Target, ribose 5-phosphate isomerase B: MKIAIGSDHAGFDMKEYLRDLLKSEGYVVEDVGTHYPTPADYPDYAEKVGQLVGSGGADFGILICGTGLGMSIAANKIKNVRAALCLSEKYAELARRHNNANVLCLAGRFLNGENSAKILKKFLATPFDGENKNGERHRRRVEKISSLESR

Starting design, a 94-residue minibinder: GEEERKAKKFAELLYKKLKEGAPGGDVELLREAFRAFLKAKDGFQLYAAMRRAFYPLGISKDEFAEVAKEFLKVKSFEAIMKEVRKIADELEAM

The two are predicted to dock like this:
Amino acid sequence: MKIAIGSDHAGFDMKEYLRDLLKSEGYVVEDVGTHYPTPADYPDYAEKVGQLVGSGGADFGILICGTGLGMSIAANKIKNVRAALCLSEKYAELARRHNNANVLCLAGRFLNGENSAKILKKFLATPFDGENKNGERHRRRVEKISSLESR
Amino acid sequence: GEEERKAKKFAELLYKKLKEGAPGGDVELLREAFRAFLKAKDGFQLYAAMRRAFYPLGISKDEFAEVAKEFLKVKSFEAIMKEVRKIADELEAM
Repeated sequence: MKIAIGSDHAGFDMKEYLRDLLKSEGYVVEDVGTHYPTPADYPDYAEKVGQLVGSGGADFGILICGTGLGMSIAANKIKNVRAALCLSEKYAELARRHNNANVLCLAGRFLNGENSAKILKKFLATPFDGENKNGERHRRRVEKISSLESR
Repeated sequence: GEEERKAKKFAELLYKKLKEGAPGGDVELLREAFRAFLKAKDGFQLYAAMRRAFYPLGISKDEFAEVAKEFLKVKSFEAIMKEVRKIADELEAM
């Protein structure tokens, strides 16, 4: 499983921690930056992660800024990306189960690193319900989201 | 036991790498770094403090990764901080 990870300066410490944690657990991780804790524009990293995930170059993406809001807004402009800001494990579970989210956005200034790790692990471990017999409504709704990208 | 052994191995590696990177083995620089480590309230904060200490010394990402690998093997933050405090106390006494 290949994971793309990115952050601005506000998410830098958390990105570095989560990247090393994921590597220690055997994931293949592509870190797109930022590579320094100096100010950086979050849309640049949302684009890099979003293009990797949207093209199939990574299975999942992780984007971290101060609140996670800007990352989710920017990433959702990229074709085939379904980015979800998750403030708890329950958000991560439902974003996966119901929305087939493929990019996790985290609040670097508002979540501690241990809670962020738990949210991330829940996100990666939770399958999409739309592949199940009783998940057809979720599959249909996700398909409608995808059709918005073409109008 | 096992957690204390892992924590000791980690703390000794952390000290060794910082000392190797410090210009002239500057004891006060090491003291300042360990004082910052002692302020950490959890594993994430300690990880961030360690990276901040390594970065301006020009220590390579590969060398920091060695320390981070040993750090992440230890499950008990309390065991880690006991070993970190031991080194910090020794540095203050020098």

The site lay mainly along a target helix, where the acidic D13, E16 and D20 bordered the less polar M14, Y17 and L21, with S24 farther along and G113 and E114 nearby. The binder met it with F44, Y47, R51 and R52 from its third helix, L72 from its fourth, and D42 from a loop. All structures and binding effects described here were predicted by computation, and none was measured experimentally.

## Candidate 1: Y47H

Here Y47H greatly raised predicted binding, and it entered the parent sequence, the best design so far and the basis for the next edit. Like tyrosine, histidine lay against target E16, Y17 and D20 and hydrogen-bonded to D20, although it lost a hydrogen bond to the E16 backbone. The contacts did not explain the gain; the smaller polar ring may have fitted this acidic patch more easily.

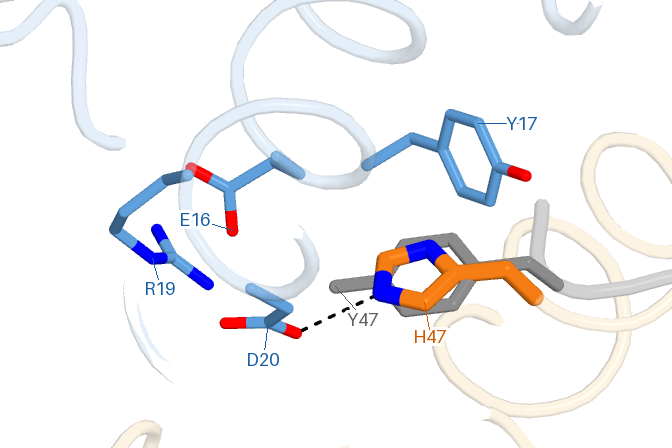
Y47H beside target E16, Y17, R19 and D20, with the old side chain gray, the new one orange and the target residues blue. Each close-up shows one of several predicted models, with close polar atoms joined by dashes; the text follows the consensus of the predictions, so the two can differ.

## Candidate 2: A68G

A68G, applied to the fourth helix, yielded a far looser binder in the prediction and was dropped. Alanine had only grazed target D20, and glycine made no lasting contact. So small a contact seemed insufficient to explain the loss, which may also have reflected the tendency of glycine to destabilize helices.

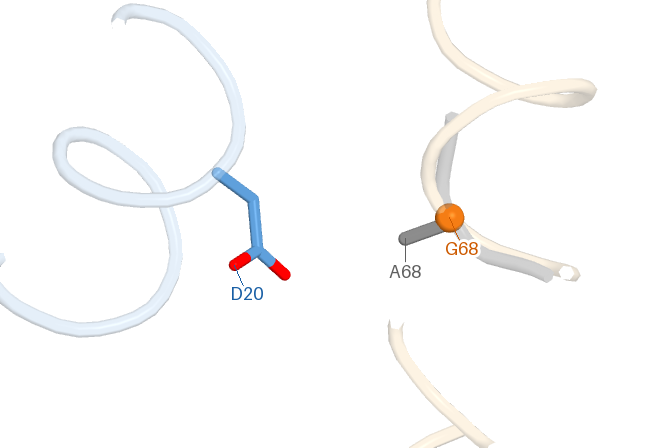
A68G shown with target D20.

## Candidate 3: F44R

Computed binding by the F44R variant trailed far behind that of the parent sequence, which kept F44. The ring had rested against target D13, M14, Y17 and G113, while the residue also made a backbone hydrogen bond to E114. With arginine, the binder could not be placed reliably. A charged side chain probably suited this partly nonpolar surface poorly, despite the acids around it.

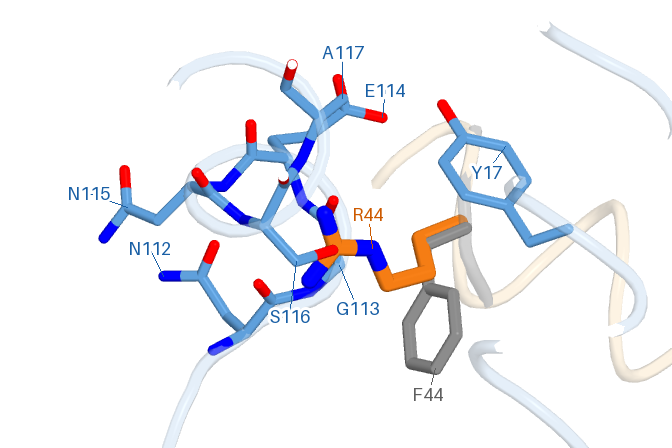
The F44R variant laid onto the earlier design's pose, with target Y17 and N112 through A117.

## Candidate 4: L72F

The L72F variant was expected to bind more strongly than the parent sequence, and replaced it. Phenylalanine preserved the contacts of leucine with target D20, L21 and S24 and also reached Y17. The broader ring plausibly covered more of the hydrophobic surface formed by Y17 and L21.

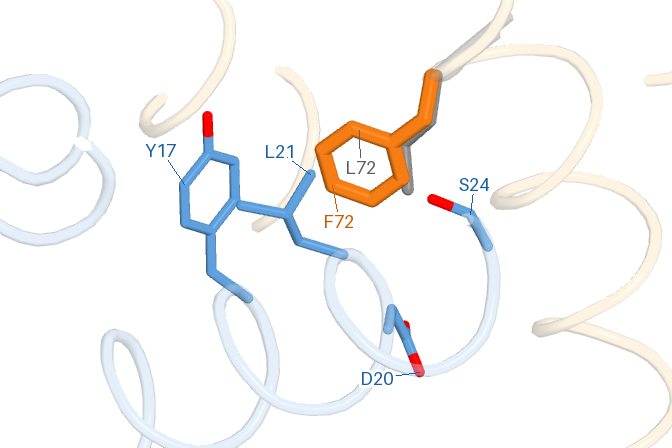
L72F shown with target Y17, D20, L21 and S24.

## Candidate 5: F64L

Here F64L kept modelled binding steady and was not adopted. Either side chain at this fourth-helix position merely brushed target D20. Elsewhere, binder Y55 gained a hydrogen bond to target E16 and binder K69 met target S24, without evident benefit.

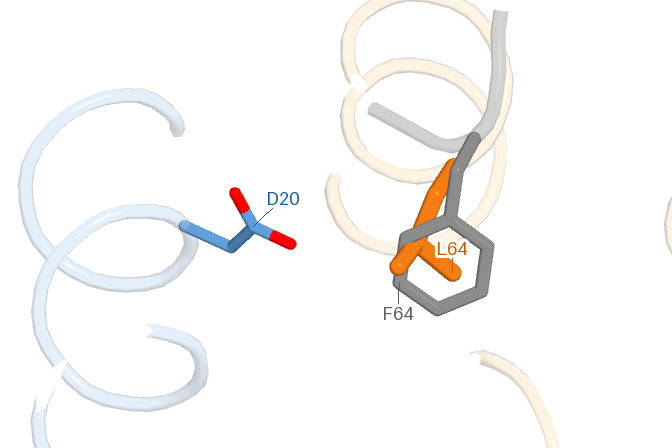
F64L beside target D20.

## Candidate 6: D42S

D42S yielded a binder predicted to be equivalent to the parent sequence, which stayed as it was. The loop aspartate had sat near the like charge of target E114, whereas serine only skimmed that residue, and binder F44 gained a backbone hydrogen bond to it. The apparent repulsion had presumably cost little.

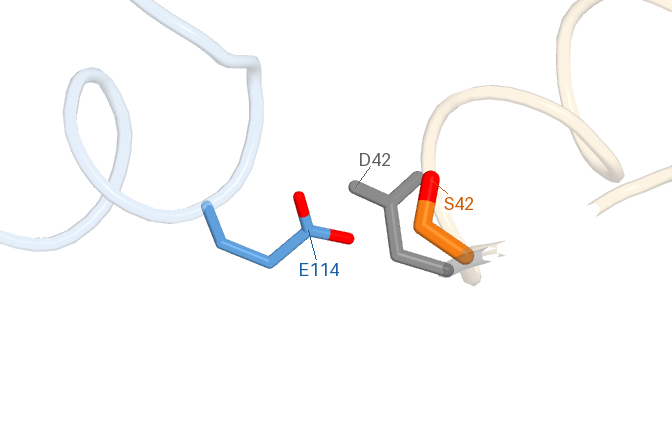
D42S beside target E114.

## Candidate 7: F44V

Predicted binding by the F44V variant resembled that of the parent sequence, and phenylalanine was retained. Valine still touched target D13, Y17 and G113 but no longer reached M14. Binder D42 gained a hydrogen bond to the target G113 backbone, binder A48 and F71 settled against target D13 and Y17 respectively, and binder A68 left target D20. Taken with F44R, this suggested that nonpolar character mattered more here than an aromatic ring.

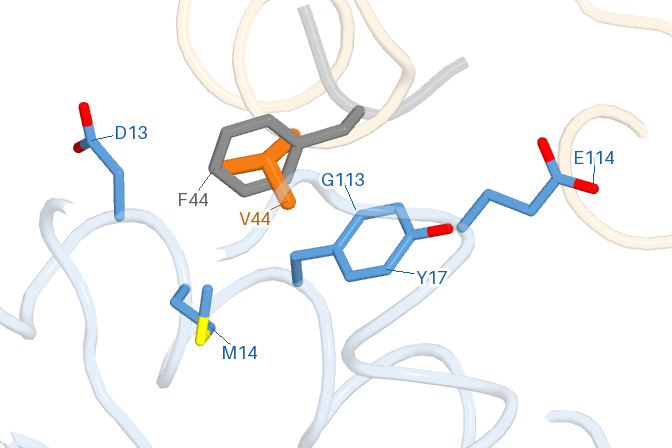
F44V among target D13, M14, Y17, G113 and E114.

## Candidate 8: F72W

The F72W variant was expected to bind more weakly than the parent sequence and was set aside. Tryptophan contacted the same target residues as phenylalanine: Y17, D20, L21 and S24. Binder F44 gained a backbone hydrogen bond to target E114, but binder A68 lost its contact with target D20. The larger ring may have held the fourth helix slightly off the surface.

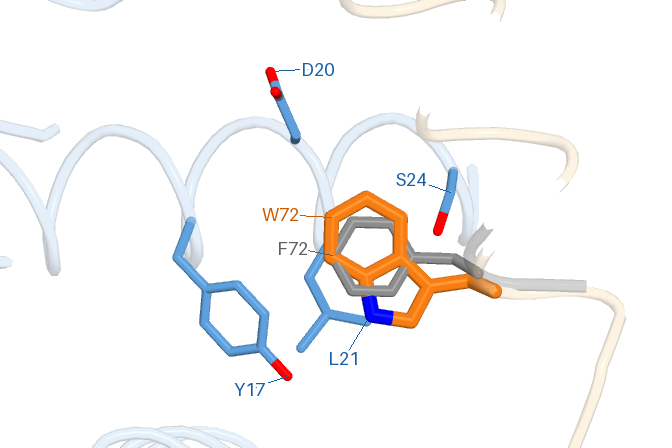
F72W against target Y17, D20, L21 and S24.

## Candidate 9: G43R

Here G43R left computed binding about level, so it was not carried forward. Glycine, early in the third helix, had made glancing contact with target Y17 and E114. Arginine lay against E114 and formed a salt bridge with it. The cost of ordering and partly desolvating a long charged side chain may have cancelled that attraction.

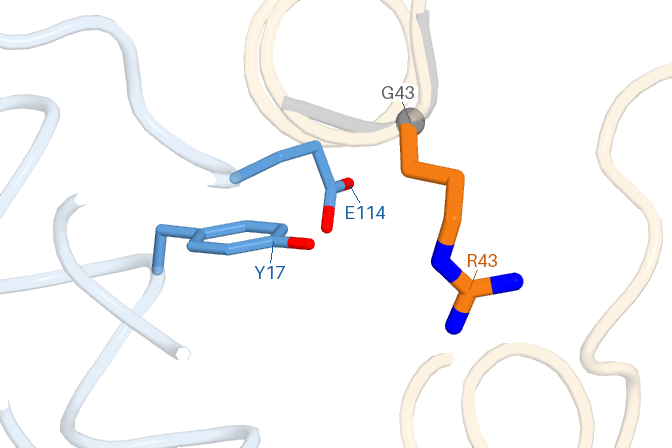
G43R shown with target Y17 and E114.

## Candidate 10: F72K

F72K, applied to this binder, yielded much looser predicted binding and was rejected. Lysine still touched target Y17 and L21 and added a hydrogen bond to Y17, but it lost the contacts of phenylalanine with D20 and S24. A flexible, charged chain was apparently a poor substitute for a flat nonpolar ring on this patch.

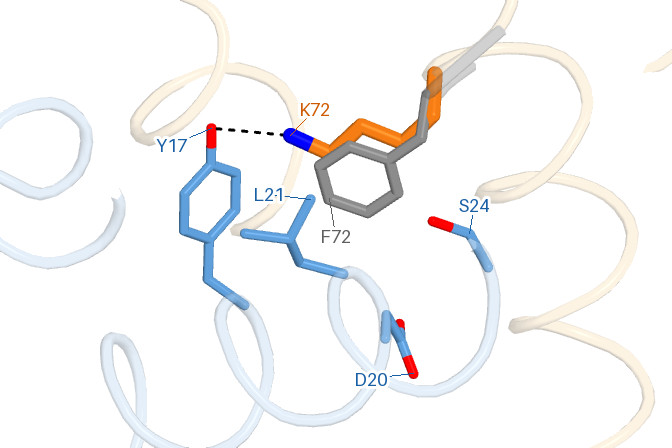
F72K beside target Y17, D20, L21 and S24.

## Candidate 11: F71Y

Modelled binding by the F71Y variant was close to that of the parent sequence, which went unchanged. This fourth-helix residue exchanged a faint contact with target Y17 for an equally faint one with E114. A new salt bridge from binder D62 to target K23, and contact between binder K69 and target S24, brought no clear advantage.

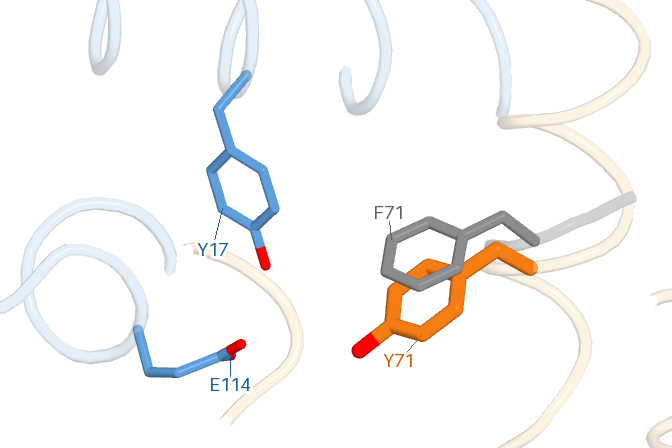
F71Y shown with target Y17 and E114.

## Candidate 12: Y55F

The Y55F variant was expected to bind on par with the parent sequence, and tyrosine stayed. Both rings reached from the third helix to rest on target Y36. The hydroxyl therefore seemed dispensable, at least in this arrangement of the interface.

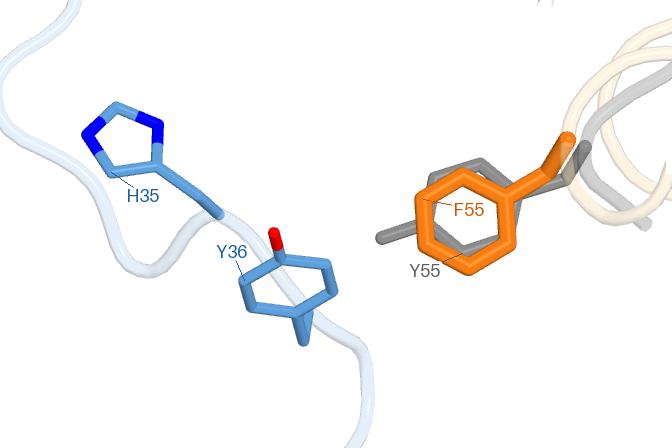
Y55F beside target H35 and Y36.

## Candidate 13: F71M

Here F71M raised predicted binding and joined the parent sequence. Phenylalanine had lightly touched target Y17, while methionine had no persistent target contact. Elsewhere, binder Y55 hydrogen-bonded to target E16, binder D62 formed a salt bridge with target K23, and binder K69 met target S24. The flexible methionine may have let the helices seat better. However, each of these contacts had also appeared with a neutral edit, F64L or F71Y, so none alone explained the gain.

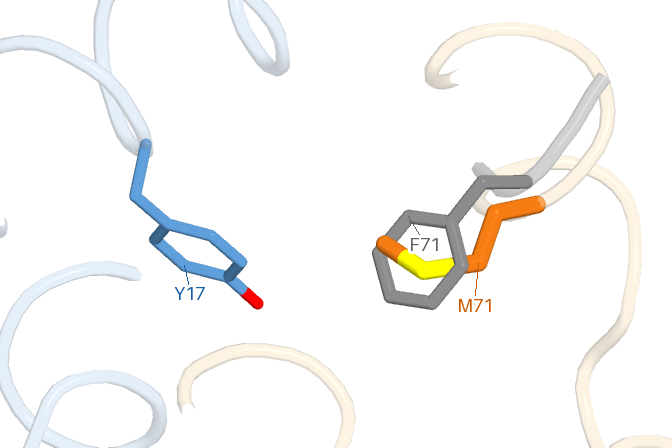
F71M shown with target Y17.

## Candidate 14: G43K

G43K yielded a binder computed to match the parent sequence and was not kept. The backbone hydrogen bond from glycine to target E114 gave way to contact between lysine and target Y17, and binder D42 no longer sat near the charge of target E114. As with arginine, a positive side chain here offered no apparent net benefit.

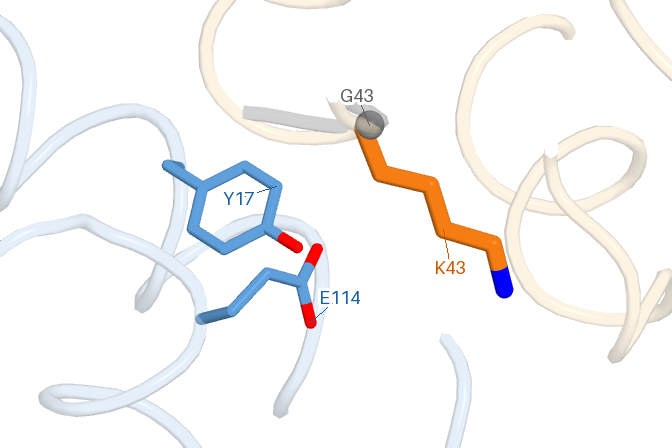
G43K beside target Y17 and E114.

## Candidate 15: D42L

Predicted binding by the D42L variant trailed that of the parent sequence, so aspartate remained. Leucine preserved contact with target E114 and removed the pairing of like charges, which left the loss unexplained by contacts. Since serine had been tolerated, this loop may have preferred a small polar residue to a hydrophobic one.

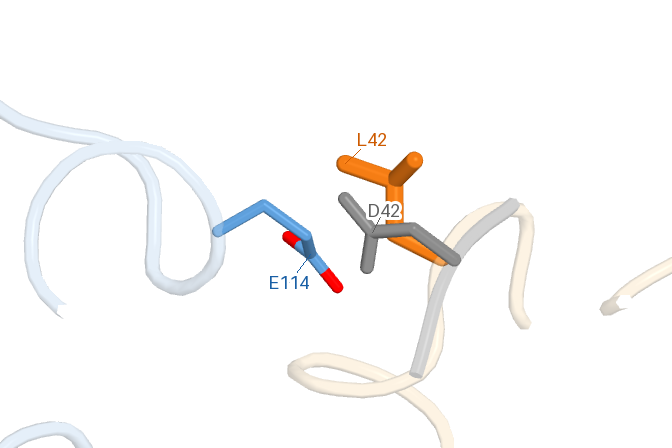
D42L shown with target E114.

## Candidate 16: R51T

The R51T variant was expected to bind more strongly and became the parent sequence. Arginine had lain against target F12 and E16 and formed a salt bridge with D13, whereas threonine made no sustained target contact. Binder Y55, one turn along the third helix, now leaned on target F12 and E16 and hydrogen-bonded to R19, while binder D42 lost its packing against target E114. The shorter side chain probably freed room for the tyrosine, whose contacts may have been worth more than the salt bridge.

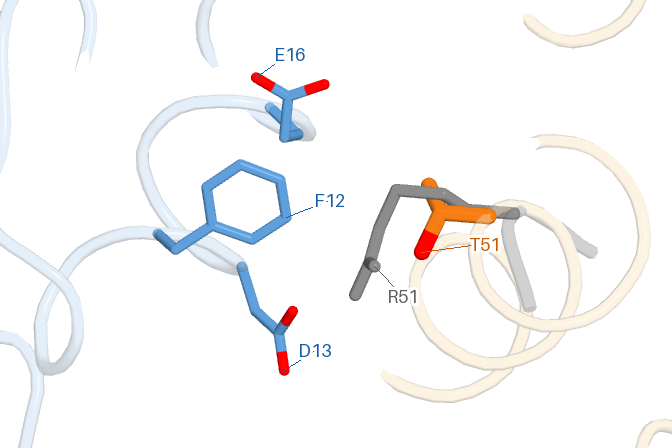
R51T beside target F12, D13 and E16.

## Candidate 17: A65Y

Here A65Y kept predicted binding steady and was not adopted. Alanine in the fourth helix had scarcely reached target D20 and K23. Tyrosine pressed against D20, K23 and S24 and hydrogen-bonded to the backbone of the latter two. Losses elsewhere may have offset these additions: binder H47 and K69 no longer packed against target D20 and S24 respectively, and binder Y55 lost its hydrogen bond to target R19.

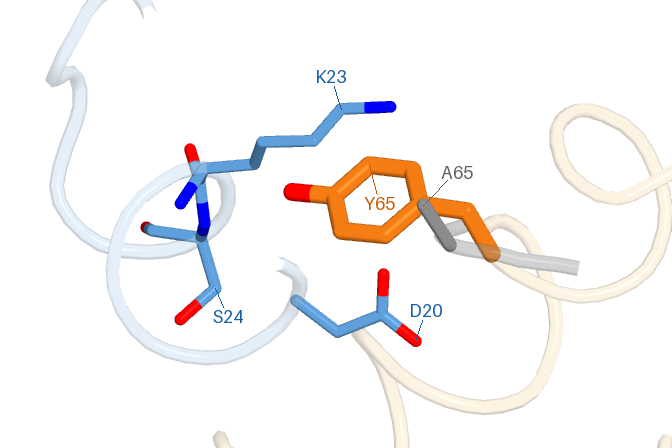
A65Y shown with target D20, K23 and S24.

## The resulting interface

The best design carried Y47H, L72F, F71M and R51T. It was predicted to bind far better than the starting design, and its interface was modelled with confidence.

Final sequence: GEEERKAKKFAELLYKKLKEGAPGGDVELLREAFRAFLKAKDGFQLHAAMTRAFYPLGISKDEFAEVAKEMFKVKSFEAIMKEVRKIADELEAM

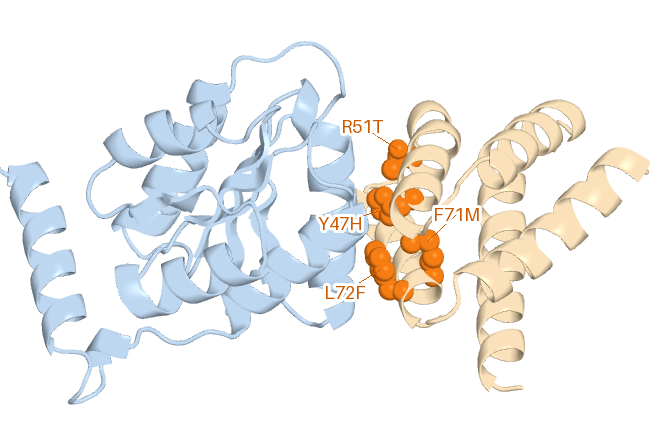
The whole final complex, with the target pale blue, the binder pale orange and the side chains that differ from the start as orange spheres.

The predictions favored a binder that covered the surface around target Y17 with nonpolar side chains. At binder position 44, phenylalanine or valine served. At position 72, phenylalanine did better than leucine or tryptophan. Histidine was strongly preferred to tyrosine at position 47, facing target D20, and alanine to glycine at position 68. Methionine at 71 and threonine at 51 appeared to help indirectly, through the placement of other residues.

Polar contacts surrounded this core. Binder R52, K61 and D62 formed salt bridges with target D13, E16 and K23 respectively, although none of these positions was edited. Binder Y55 hydrogen-bonded to target E16 and R19, but its hydroxyl had been tested only in an earlier arrangement.

The predictions gave no clear reward for positive charge at binder position 43 or a larger side chain at 65. They disfavored long cationic side chains at 44 and 72, tryptophan at 72, glycine at 68 and leucine in the loop at 42.